# Recognizing a Charge-Rimmed Patch on Nucleoside 2-Deoxyribosyltransferase

This site on a bacterial nucleoside 2-deoxyribosyltransferase sets leucine, methionine and valine side chains among acidic and basic ones. A binder must cover the nonpolar surface while accommodating charges that are costly to strip of water. The candidate is a helical minibinder of 88 residues. All structures and binding effects described here are computed, not measured.

Target sequence: MESESNRRRLYFAAPLFCEAELDFNRRARDVLTSTFDVYLPQEEGGLLREMMRDGVPAQDAARLVFQRDLEALRTCSVLLISLDGRTIDEGAAVELGFAYALGKPCYGLQTDARRMLPIGNNPMIDCALRRVFRSLEELRSWAQSGGD

Starting binder: QNSEEERRRLYRIKKELVKILLEILKEGDDADFKEMIERAKELVDQIDDEKLREEMEEKIKAAEDSKNPAALIVAIIAIYKIIRKALS

Modelled complex:
Amino acid sequence: MESESNRRRLYFAAPLFCEAELDFNRRARDVLTSTFDVYLPQEEGGLLREMMRDGVPAQDAARLVFQRDLEALRTCSVLLISLDGRTIDEGAAVELGFAYALGKPCYGLQTDARRMLPIGNNPMIDCALRRVFRSLEELRSWAQSGGD
Amino acid sequence: QNSEEERRRLYRIKKELVKILLEILKEGDDADFKEMIERAKELVDQIDDEKLREEMEEKIKAAEDSKNPAALIVAIIAIYKIIRKALS
């Protein structure tokens, strides 16, 4: 079956600092896989440590991960940013900025009620987004409808 | 019975791939892209497992076709990860 090779690439920009975030990001990816080939950066922590054990200086290991993620941003068809958390993840926000400047369609996922404010998020983030999904169910419906 | 020798070979190849990555970072636009591609191919050719080797060759080919050093970094990192998984 060749259908999976034809799926559009989606860059999922999200915080990766605890098991709850990692588990949620995998659940969001699972919702999207019917329509998208999802790039999920969070699988890199053990990689960095092992590269350093193999002789890569720490700053070079960071540069390699940066180049890998930047290439994924350059080649993706769409970006999804997770806006959950007490603050929006600064790395994810930078990735959103790159994707938007590259002309990529950008979407948000915000399930965290603590920051659902009448005025929204920072305008540099909100104005870069075509739509903000409020749940995994909304995200699934969007993906199943073709993800436009 | 030769699994320990294969593991030593994979470990050596993994470390050699790191050297290529570091050279690409250091040289930037001055890096000899064709030479780096050929070095990566030579390392991958030493891997006994045909399915692993074919997967790795595919990643190198995609990077070669792009003519982009960043794509080569991505390909080599991907190969490094495949070797890491095989060694685990």
């Amino acid at each position: 079956m060749e259908s999976e090779s034809n799926r559009r690439r989606l860059y999922f920009a999200a915080p990766l600092f605890c098991e709850a975030e990692l588990d949620f990001n995998r659940r969001a990816r699972d919702v999207l896989t019917s329509t998208f080939d999802v790039y999920l950066p969070q699988e890199e922590g053990g990689l960095l440590r092992e590269m350093m054990r193999d002789g890569v200086p720490a700053q070079d290991a960071a540069r390699l991960v940066f180049q890998r993620d930047l290439e994924a941003l350059r080649t993706c068809s769409v970006l999804l940013i997770s806006l959950d958390g007490r603050t929006i993840d600064e790395g994810a926000a930078v990735e959103l900025g790159f994707a938007y400047a590259l002309g990529k369609p950008c979407y948000g996922l915000q399930t965290d009620a603590r920051r659902m404010l009448p005025i929204g998020n920072n305008p540099m983030i909100d104005c870069a987004l075509r739509r903000v999904f409020r749940s995994l169910e909304e995200l699934r419906s969007w993906a199943q409808s073709g993800g436009d | 019975q030769n699994s320990e020798e294969e593991r030593r070979r994979l470990y050596r190849i993994k470390k050699e791939l790191v050297k290529i990555l570091l050279e690409i970072l250091k040289e930037g636009d001055d890096a000899d892209f064709k030479e780096m591609i050929e070095r990566a191919k030579e390392l991958v050719d030493q891997i006994d497992d045909e399915k692993l080797r074919e997967e790795m060759e595919e990643k190198i080919k995609a990077a070669e076709d792009s003519k982009n050093p960043a794509a080569l970094i991505v390909a080599i990192i991907a190969i490094y990860k495949i070797i890491r998984k095989a060694l685990s």

Binder helices 1 and 4 form most of the interface. Residues belong to the binder unless labelled as the target's. Each trial modifies the baseline, the best design so far, and its changes carry forward only where stated.

## Trial 1: K81E

In helix 4, K81 touches target L47 and pairs with target E44, but lies near the positive target R68. The charge reversal is predicted to be beneficial and enters the baseline. E81 retains the leucine contact, although it sits near target E44 and R84 loses its salt bridge to target E50. Relief of repulsion from target R68 plausibly outweighs these costs.

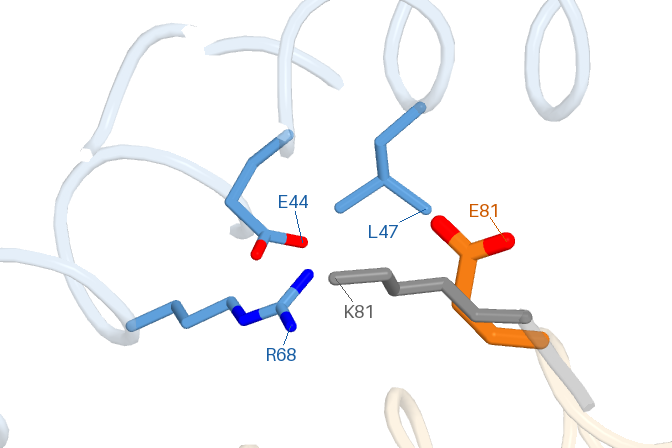
K81E is shown with the old side chain gray, the new one orange, and target E44, L47 and R68 blue. In every panel, a dashed line is a polar contact in that particular model; the text follows the consensus of the predictions, so the two can differ.

## Trial 2: Y11P/K15D/L22S/R84E

In helix 1, Y11 and K15 graze target D54 and L22 meets target D60; in helix 4, R84 rests against target E50. The variant severely underperforms in silico. The changed helix 1 positions lose contact, while E84 pairs with target R53 but approaches target E50 and D54. Charge repulsion and helix distortion by proline may both contribute.

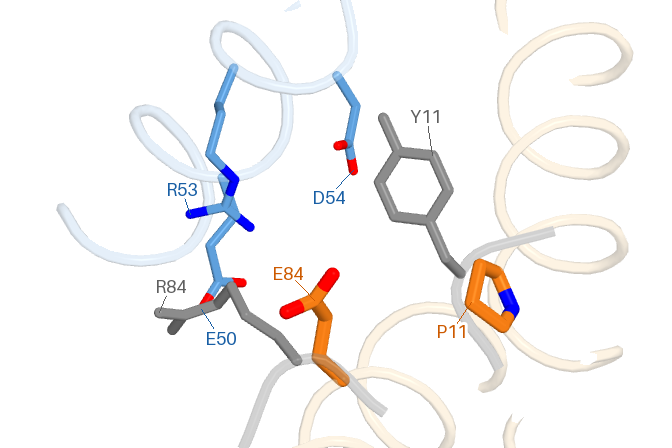
R84E and Y11P appear with target E50, R53 and D54.

## Trial 3: V18H

V18, in helix 1, makes a nonpolar contact with target V56. The predicted effect is strongly negative. Histidine reaches target D54 and V56, but Y80 loses its hydrogen bond to the target M51 backbone, and E81 leaves target L47. The larger ring probably disturbs the seating of helix 4.

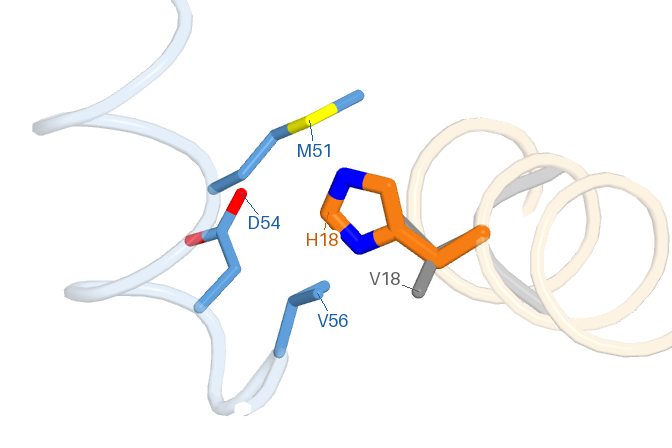
V18H appears with target M51, D54 and V56.

## Trial 4: V18A/N68Y/A78D/E81D

V18 touches target V56, loop residue N68 grazes target E71, A78 in helix 4 has no stable partner, and E81 meets target L47 near target E44. This combination outperforms the baseline in silico and replaces it. D78 and D81 both form salt bridges with target R68, Y68 lies against target R74, and A18 makes only light contact. Better charge pairing is a likely contributor, though no change is isolated.

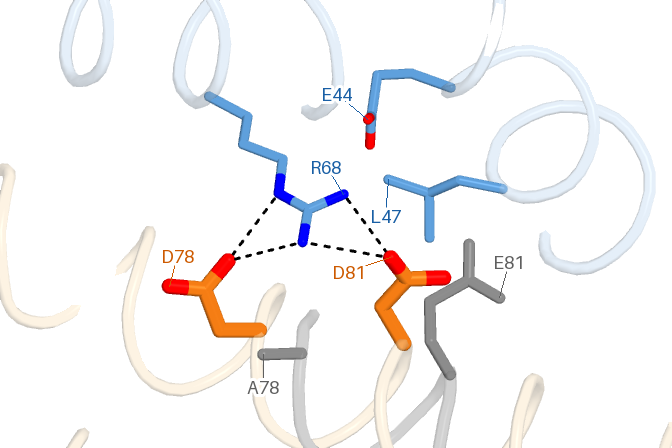
E81D and A78D appear with target E44, L47 and R68.

## Trial 5: L21Y/V74P/D81Q/R84H

L21 in helix 1 touches target L64, and V74 in helix 4 meets target Q67, R68 and E71. D81 pairs with target R68, while R84 spans target G46, L47 and E50. By the model, the variant is much less likely to bind. No reliable arrangement emerges, possibly because proline disrupts helix 4.

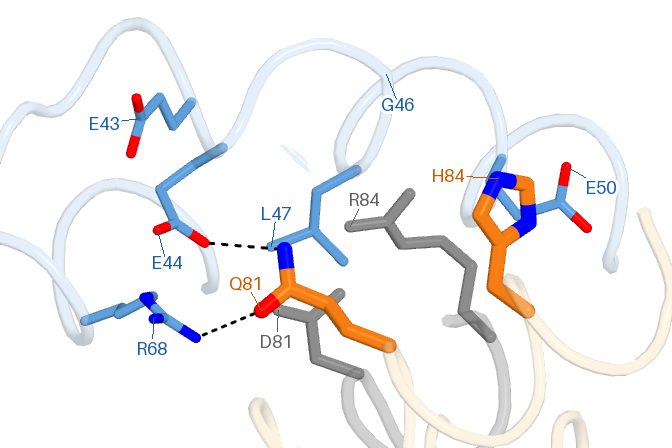
D81Q and R84H appear with target G46, L47, E50 and R68.

## Trial 6: D78N

D78 forms a salt bridge with target R68. Its replacement by an amide is predicted to be neutral. N78 only brushes the arginine, suggesting that this bridge is dispensable while D81 supplies a countercharge.

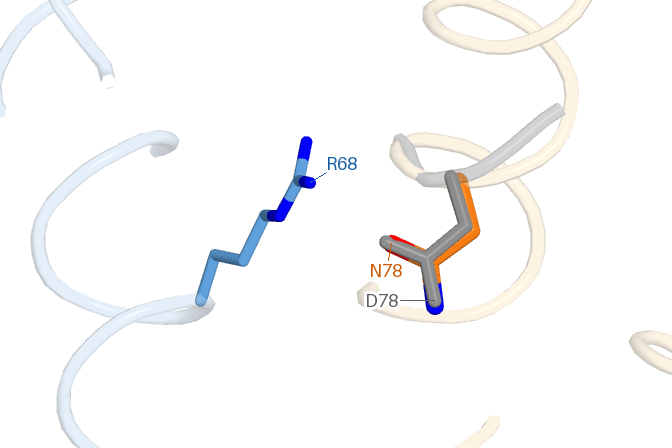
D78N appears with target R68.

## Trial 7: L25K/S66W/Y80W/D81W

L25 in helix 1 covers target D60 and L64, loop residue S66 grazes target R74, and D81 pairs with target R68. Y80 in helix 4 lies against target L47 and hydrogen-bonds to target D54 and the backbone of target E50 and M51. The set is predicted to be highly damaging. The binder's placement becomes uncertain; bulky tryptophans may crowd the interface.

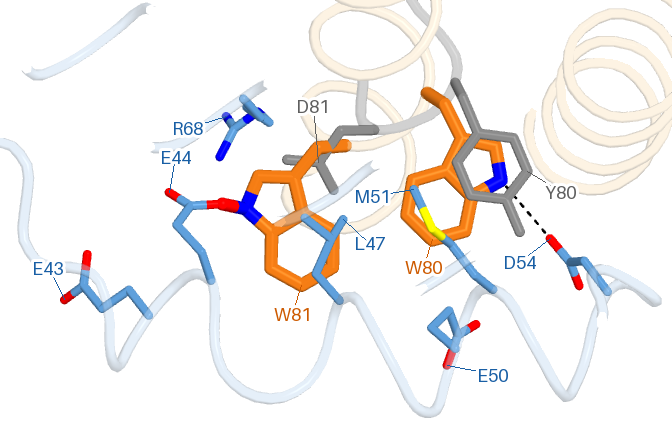
Y80W and D81W appear with target L47, E50, M51, D54 and R68.

## Trial 8: K15E

K15 makes only glancing contact with target D54. The reversal is predicted to be tolerated, without gain. E15 now sits near a like charge, presumably exposed enough for water to screen it.

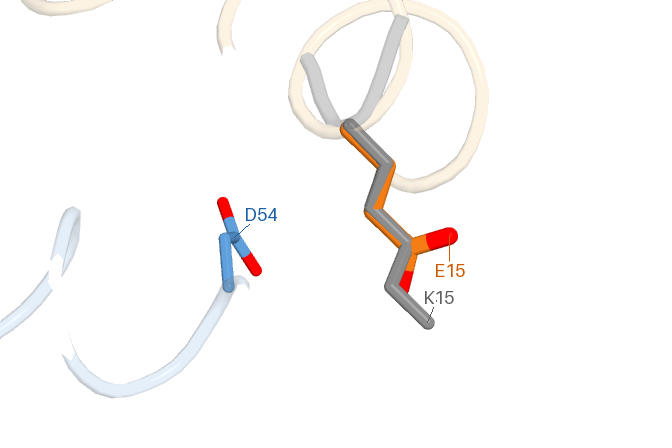
K15E appears with target D54.

## Trial 9: L25H/Y68L/Y80F/R84K

L25 touches target D60 and L64, Y68 meets target R74, and Y80 and R84 share target L47 and E50. The predicted effect is strongly negative, and no dependable complex results. Phenylalanine lacks the hydroxyl behind Y80's hydrogen bonds, a plausible loss that cannot be separated from the other changes.

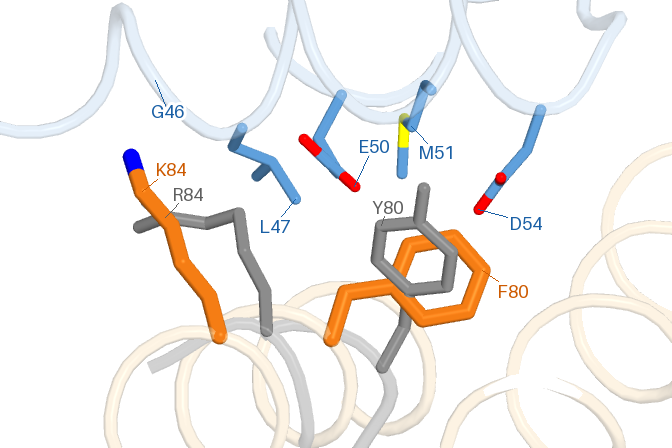
Y80F and R84K are overlaid on the baseline pose beside target L47, E50, M51 and D54.

## Trial 10: L22I

L22 rests against target V56, P57 and D60. Its isomer is predicted to be neutral. I22 keeps target V56 and P57, so covering this nonpolar loop may be sufficient.

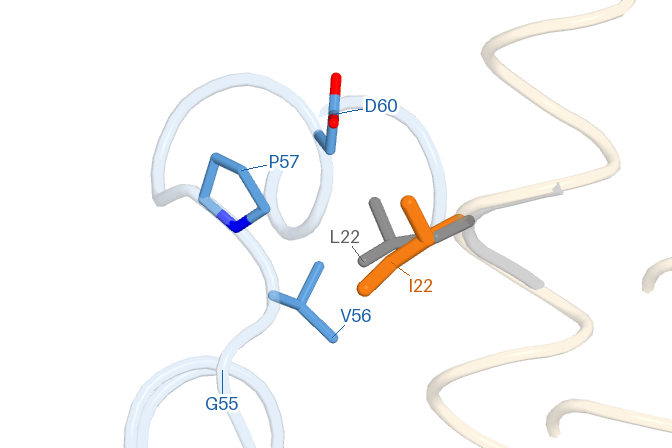
L22I appears with target V56, P57 and D60.

## Trial 11: K14A/L22F/Y80Q/D81H

K14 in helix 1 bridges target E50 and D54, and L22 covers target V56 and P57. Y80 and D81 share target L47 alongside their polar contacts. In silico, the variant underperforms by a wide margin. Its contacts cannot be assigned reliably, but removing salt bridges and the tyrosine ring together is a likely cause.

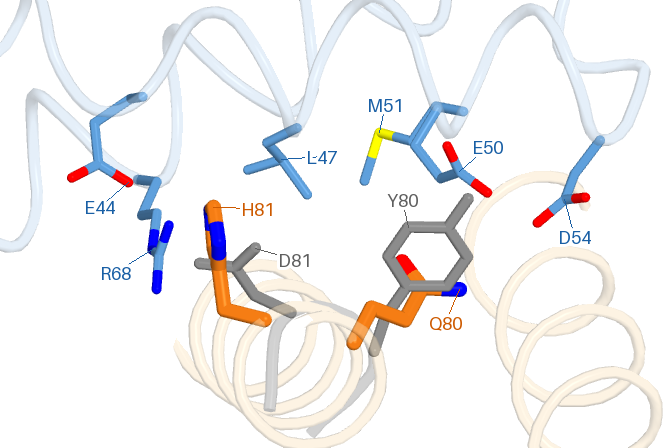
Y80Q and D81H are overlaid on the baseline pose beside target L47, M51, D54 and R68.

## Trial 12: K14H/V74I/D78S/R84K

K14 and R84 both contact target E50, while V74 and D78 contact target R68. The changes are predicted to be severely deleterious, leaving the binding geometry unresolved. Histidine, shorter and mostly uncharged, may substitute poorly for K14, and isoleucine may crowd position 74.

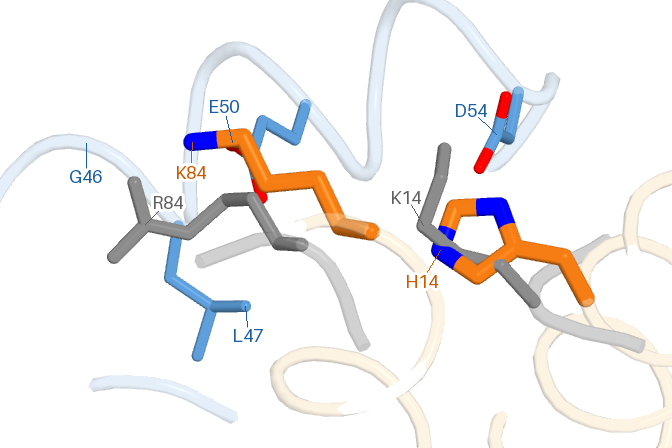
R84K and K14H appear with target G46, L47, E50 and D54.

## Trial 13: K14L/Y68K/D78E/D81E

K14 bridges target E50 and D54, Y68 touches target R74, and both aspartates pair with target R68. The model rates this variant far less likely to bind. K68 pairs with target E71 and E81 with target R68, but E78 disengages, L14 forms no salt bridge, and Y80 loses its bond to the target M51 backbone. Loosening around positions 14 and 80 may outweigh the new pairing.

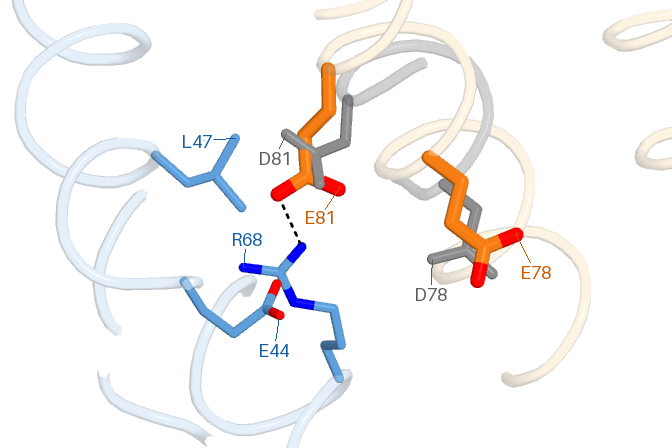
D81E and D78E appear with target E44, L47 and R68.

## Trial 14: L21A/K61R/K67G/D81E

L21 touches target L64 and D81 engages target L47 and R68; K61 in helix 3 and loop residue K67 have no lasting target contact. The predicted effect is negative. A21 still reaches target L64, whereas E81 keeps only target L47. The lost salt bridge or a more flexible glycine loop could contribute, but the contacts do not settle the cause.

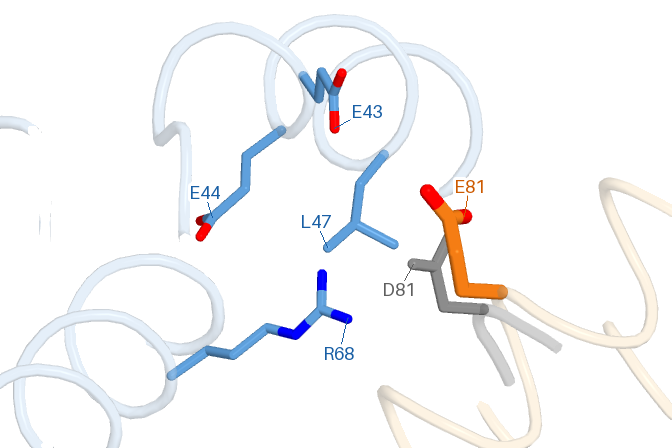
D81E appears with target E43, E44, L47 and R68.

## Trial 15: K14Q/Y68Q/A70T/R84F

K14 and R84 meet target E50, Y68 touches target R74, and A70 in helix 4 grazes target Q67. The combination is predicted to be very damaging. No trustworthy binding mode is found; losing K14's charge beside the target's acids is one possible reason.

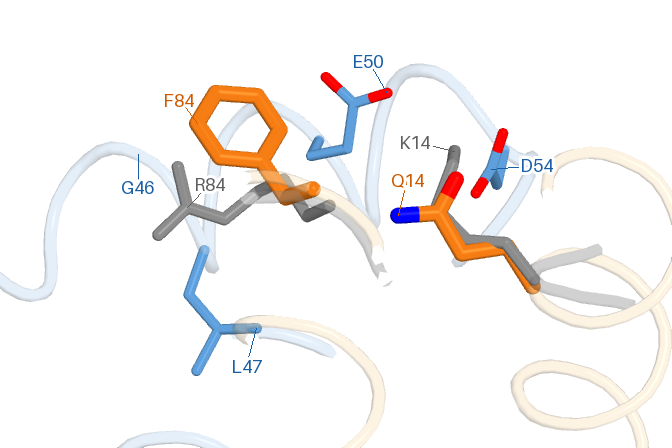
R84F and K14Q are overlaid on the baseline pose beside target G46, L47, E50 and D54.

## Trial 16: K14R/L21V/S66D/Y80L

K14 and Y80 both engage target E50 and D54, L21 touches target L64, and S66 brushes target R74. The variant greatly underperforms in silico and has no well-defined placement. Arginine preserves the charge at 14, so suspicion falls on its different shape or on the missing tyrosine.

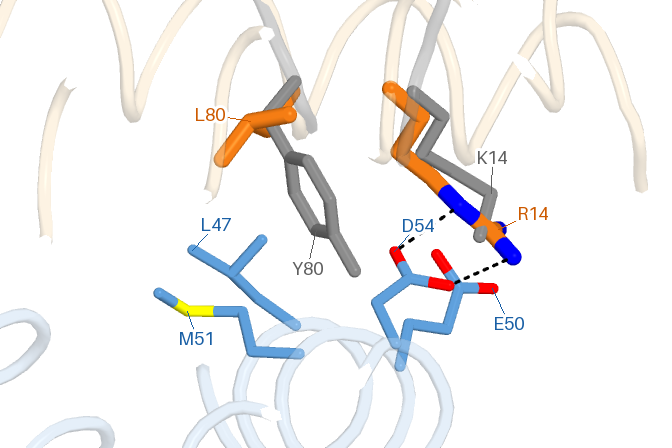
Y80L and K14R appear with target L47, E50, M51 and D54.

## Trial 17: V74A/I77L/D81E/R84L

Along helix 4, V74 meets target Q67, R68 and E71, and I77 covers target M51 and L64. D81 pairs with target R68, and R84 spans target G46, L47 and E50. The set is predicted to be advantageous and becomes the baseline.

L77 additionally reaches target L47 and R68, while A70 gains target Q67 and I73 gains target L64. E81 keeps the salt bridge despite nearby target E43, and L84 touches target E50. The smaller A74 and reshaped position 77 may together let the helix settle more snugly.

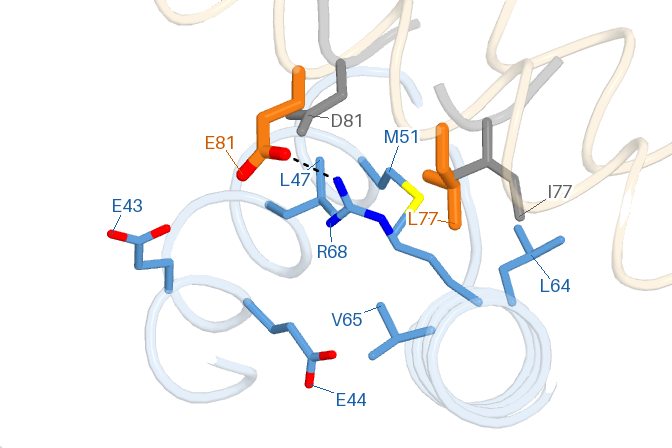
I77L and D81E appear with target E43, L47, M51, L64 and R68.

## Trial 18: L21A

L21 lies against target L64. Truncating it is predicted to be neutral. A21 preserves that contact, and a new salt bridge from K26 to target D60 may offset L22's withdrawal from target V56 and P57.

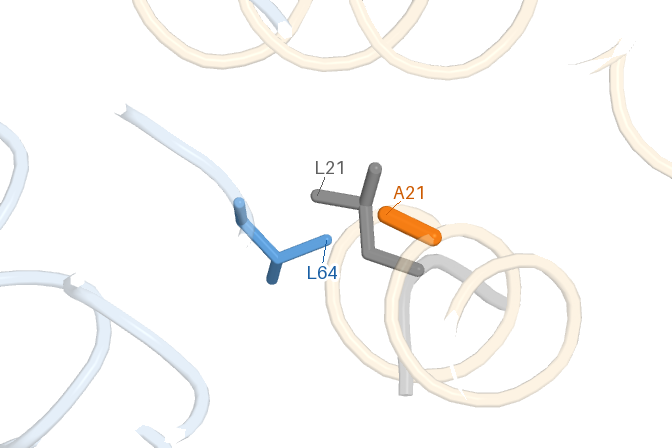
L21A appears with target L64.

## Trial 19: K61R/A70G/L77M/E81A

K61 has no target partner, A70 touches target Q67, L77 covers target L47, M51, L64 and R68, and E81 pairs with that arginine. The changes are predicted to be tolerated, and the baseline stands. M77 exchanges target L47 for target V65, while A81 picks up target L47. Nonpolar contact may compensate for the lost bridge, particularly with D78 still present.

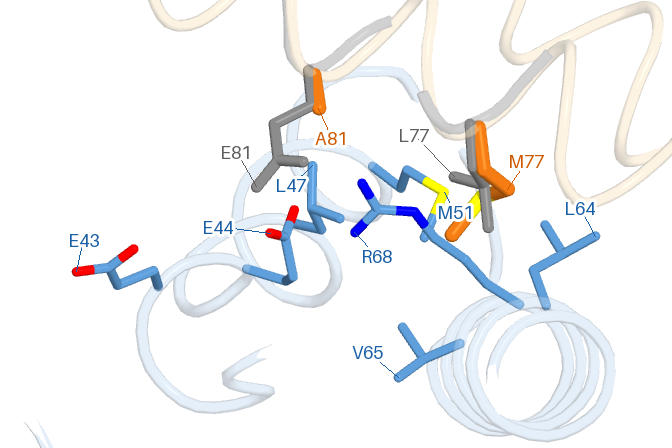
L77M and E81A appear with target L47, M51, L64, V65 and R68.

## The resulting design

The best design comes from trial 17 and carries V18A/N68Y/V74A/I77L/A78D/K81E/R84L relative to the start. It far outperforms the starting binder in silico, and its interface is modelled with confidence.

Final binder: QNSEEERRRLYRIKKELAKILLEILKEGDDADFKEMIERAKELVDQIDDEKLREEMEEKIKAAEDSKYPAALIAAILDIYEIILKALS

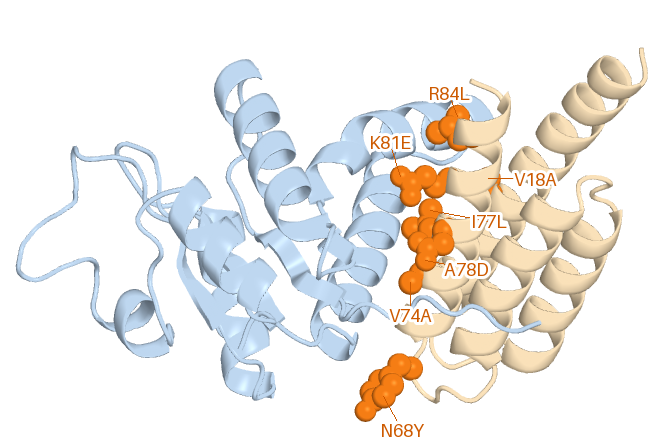
The final complex shows the target pale blue, the binder pale orange, and side chains that differ from the start as orange spheres.

## What this target asks of a binder

The predictions favor an aliphatic residue such as leucine at position 77 over target L47, M51 and L64, supported by nonpolar side chains at 22, 25 and 73. Beside it, they favor lysine at 14 and a hydrogen-bonding tyrosine at 80, facing target E50 and D54. Every variant replacing either is predicted to be much worse, although neither is changed alone.

Near target R68, the model prefers an acid at 78 or 81, and both need not be charged. The best design also has alanine at 18 and 74 and tyrosine at 68 against target R74, choices supported only in combination. Positions 15 and 21 allow some latitude, and position 84 need not be basic.

The predictions argue directly against histidine at 18 and lysine at 81, and more tentatively against proline in the contacting helices or bulky rings at 81.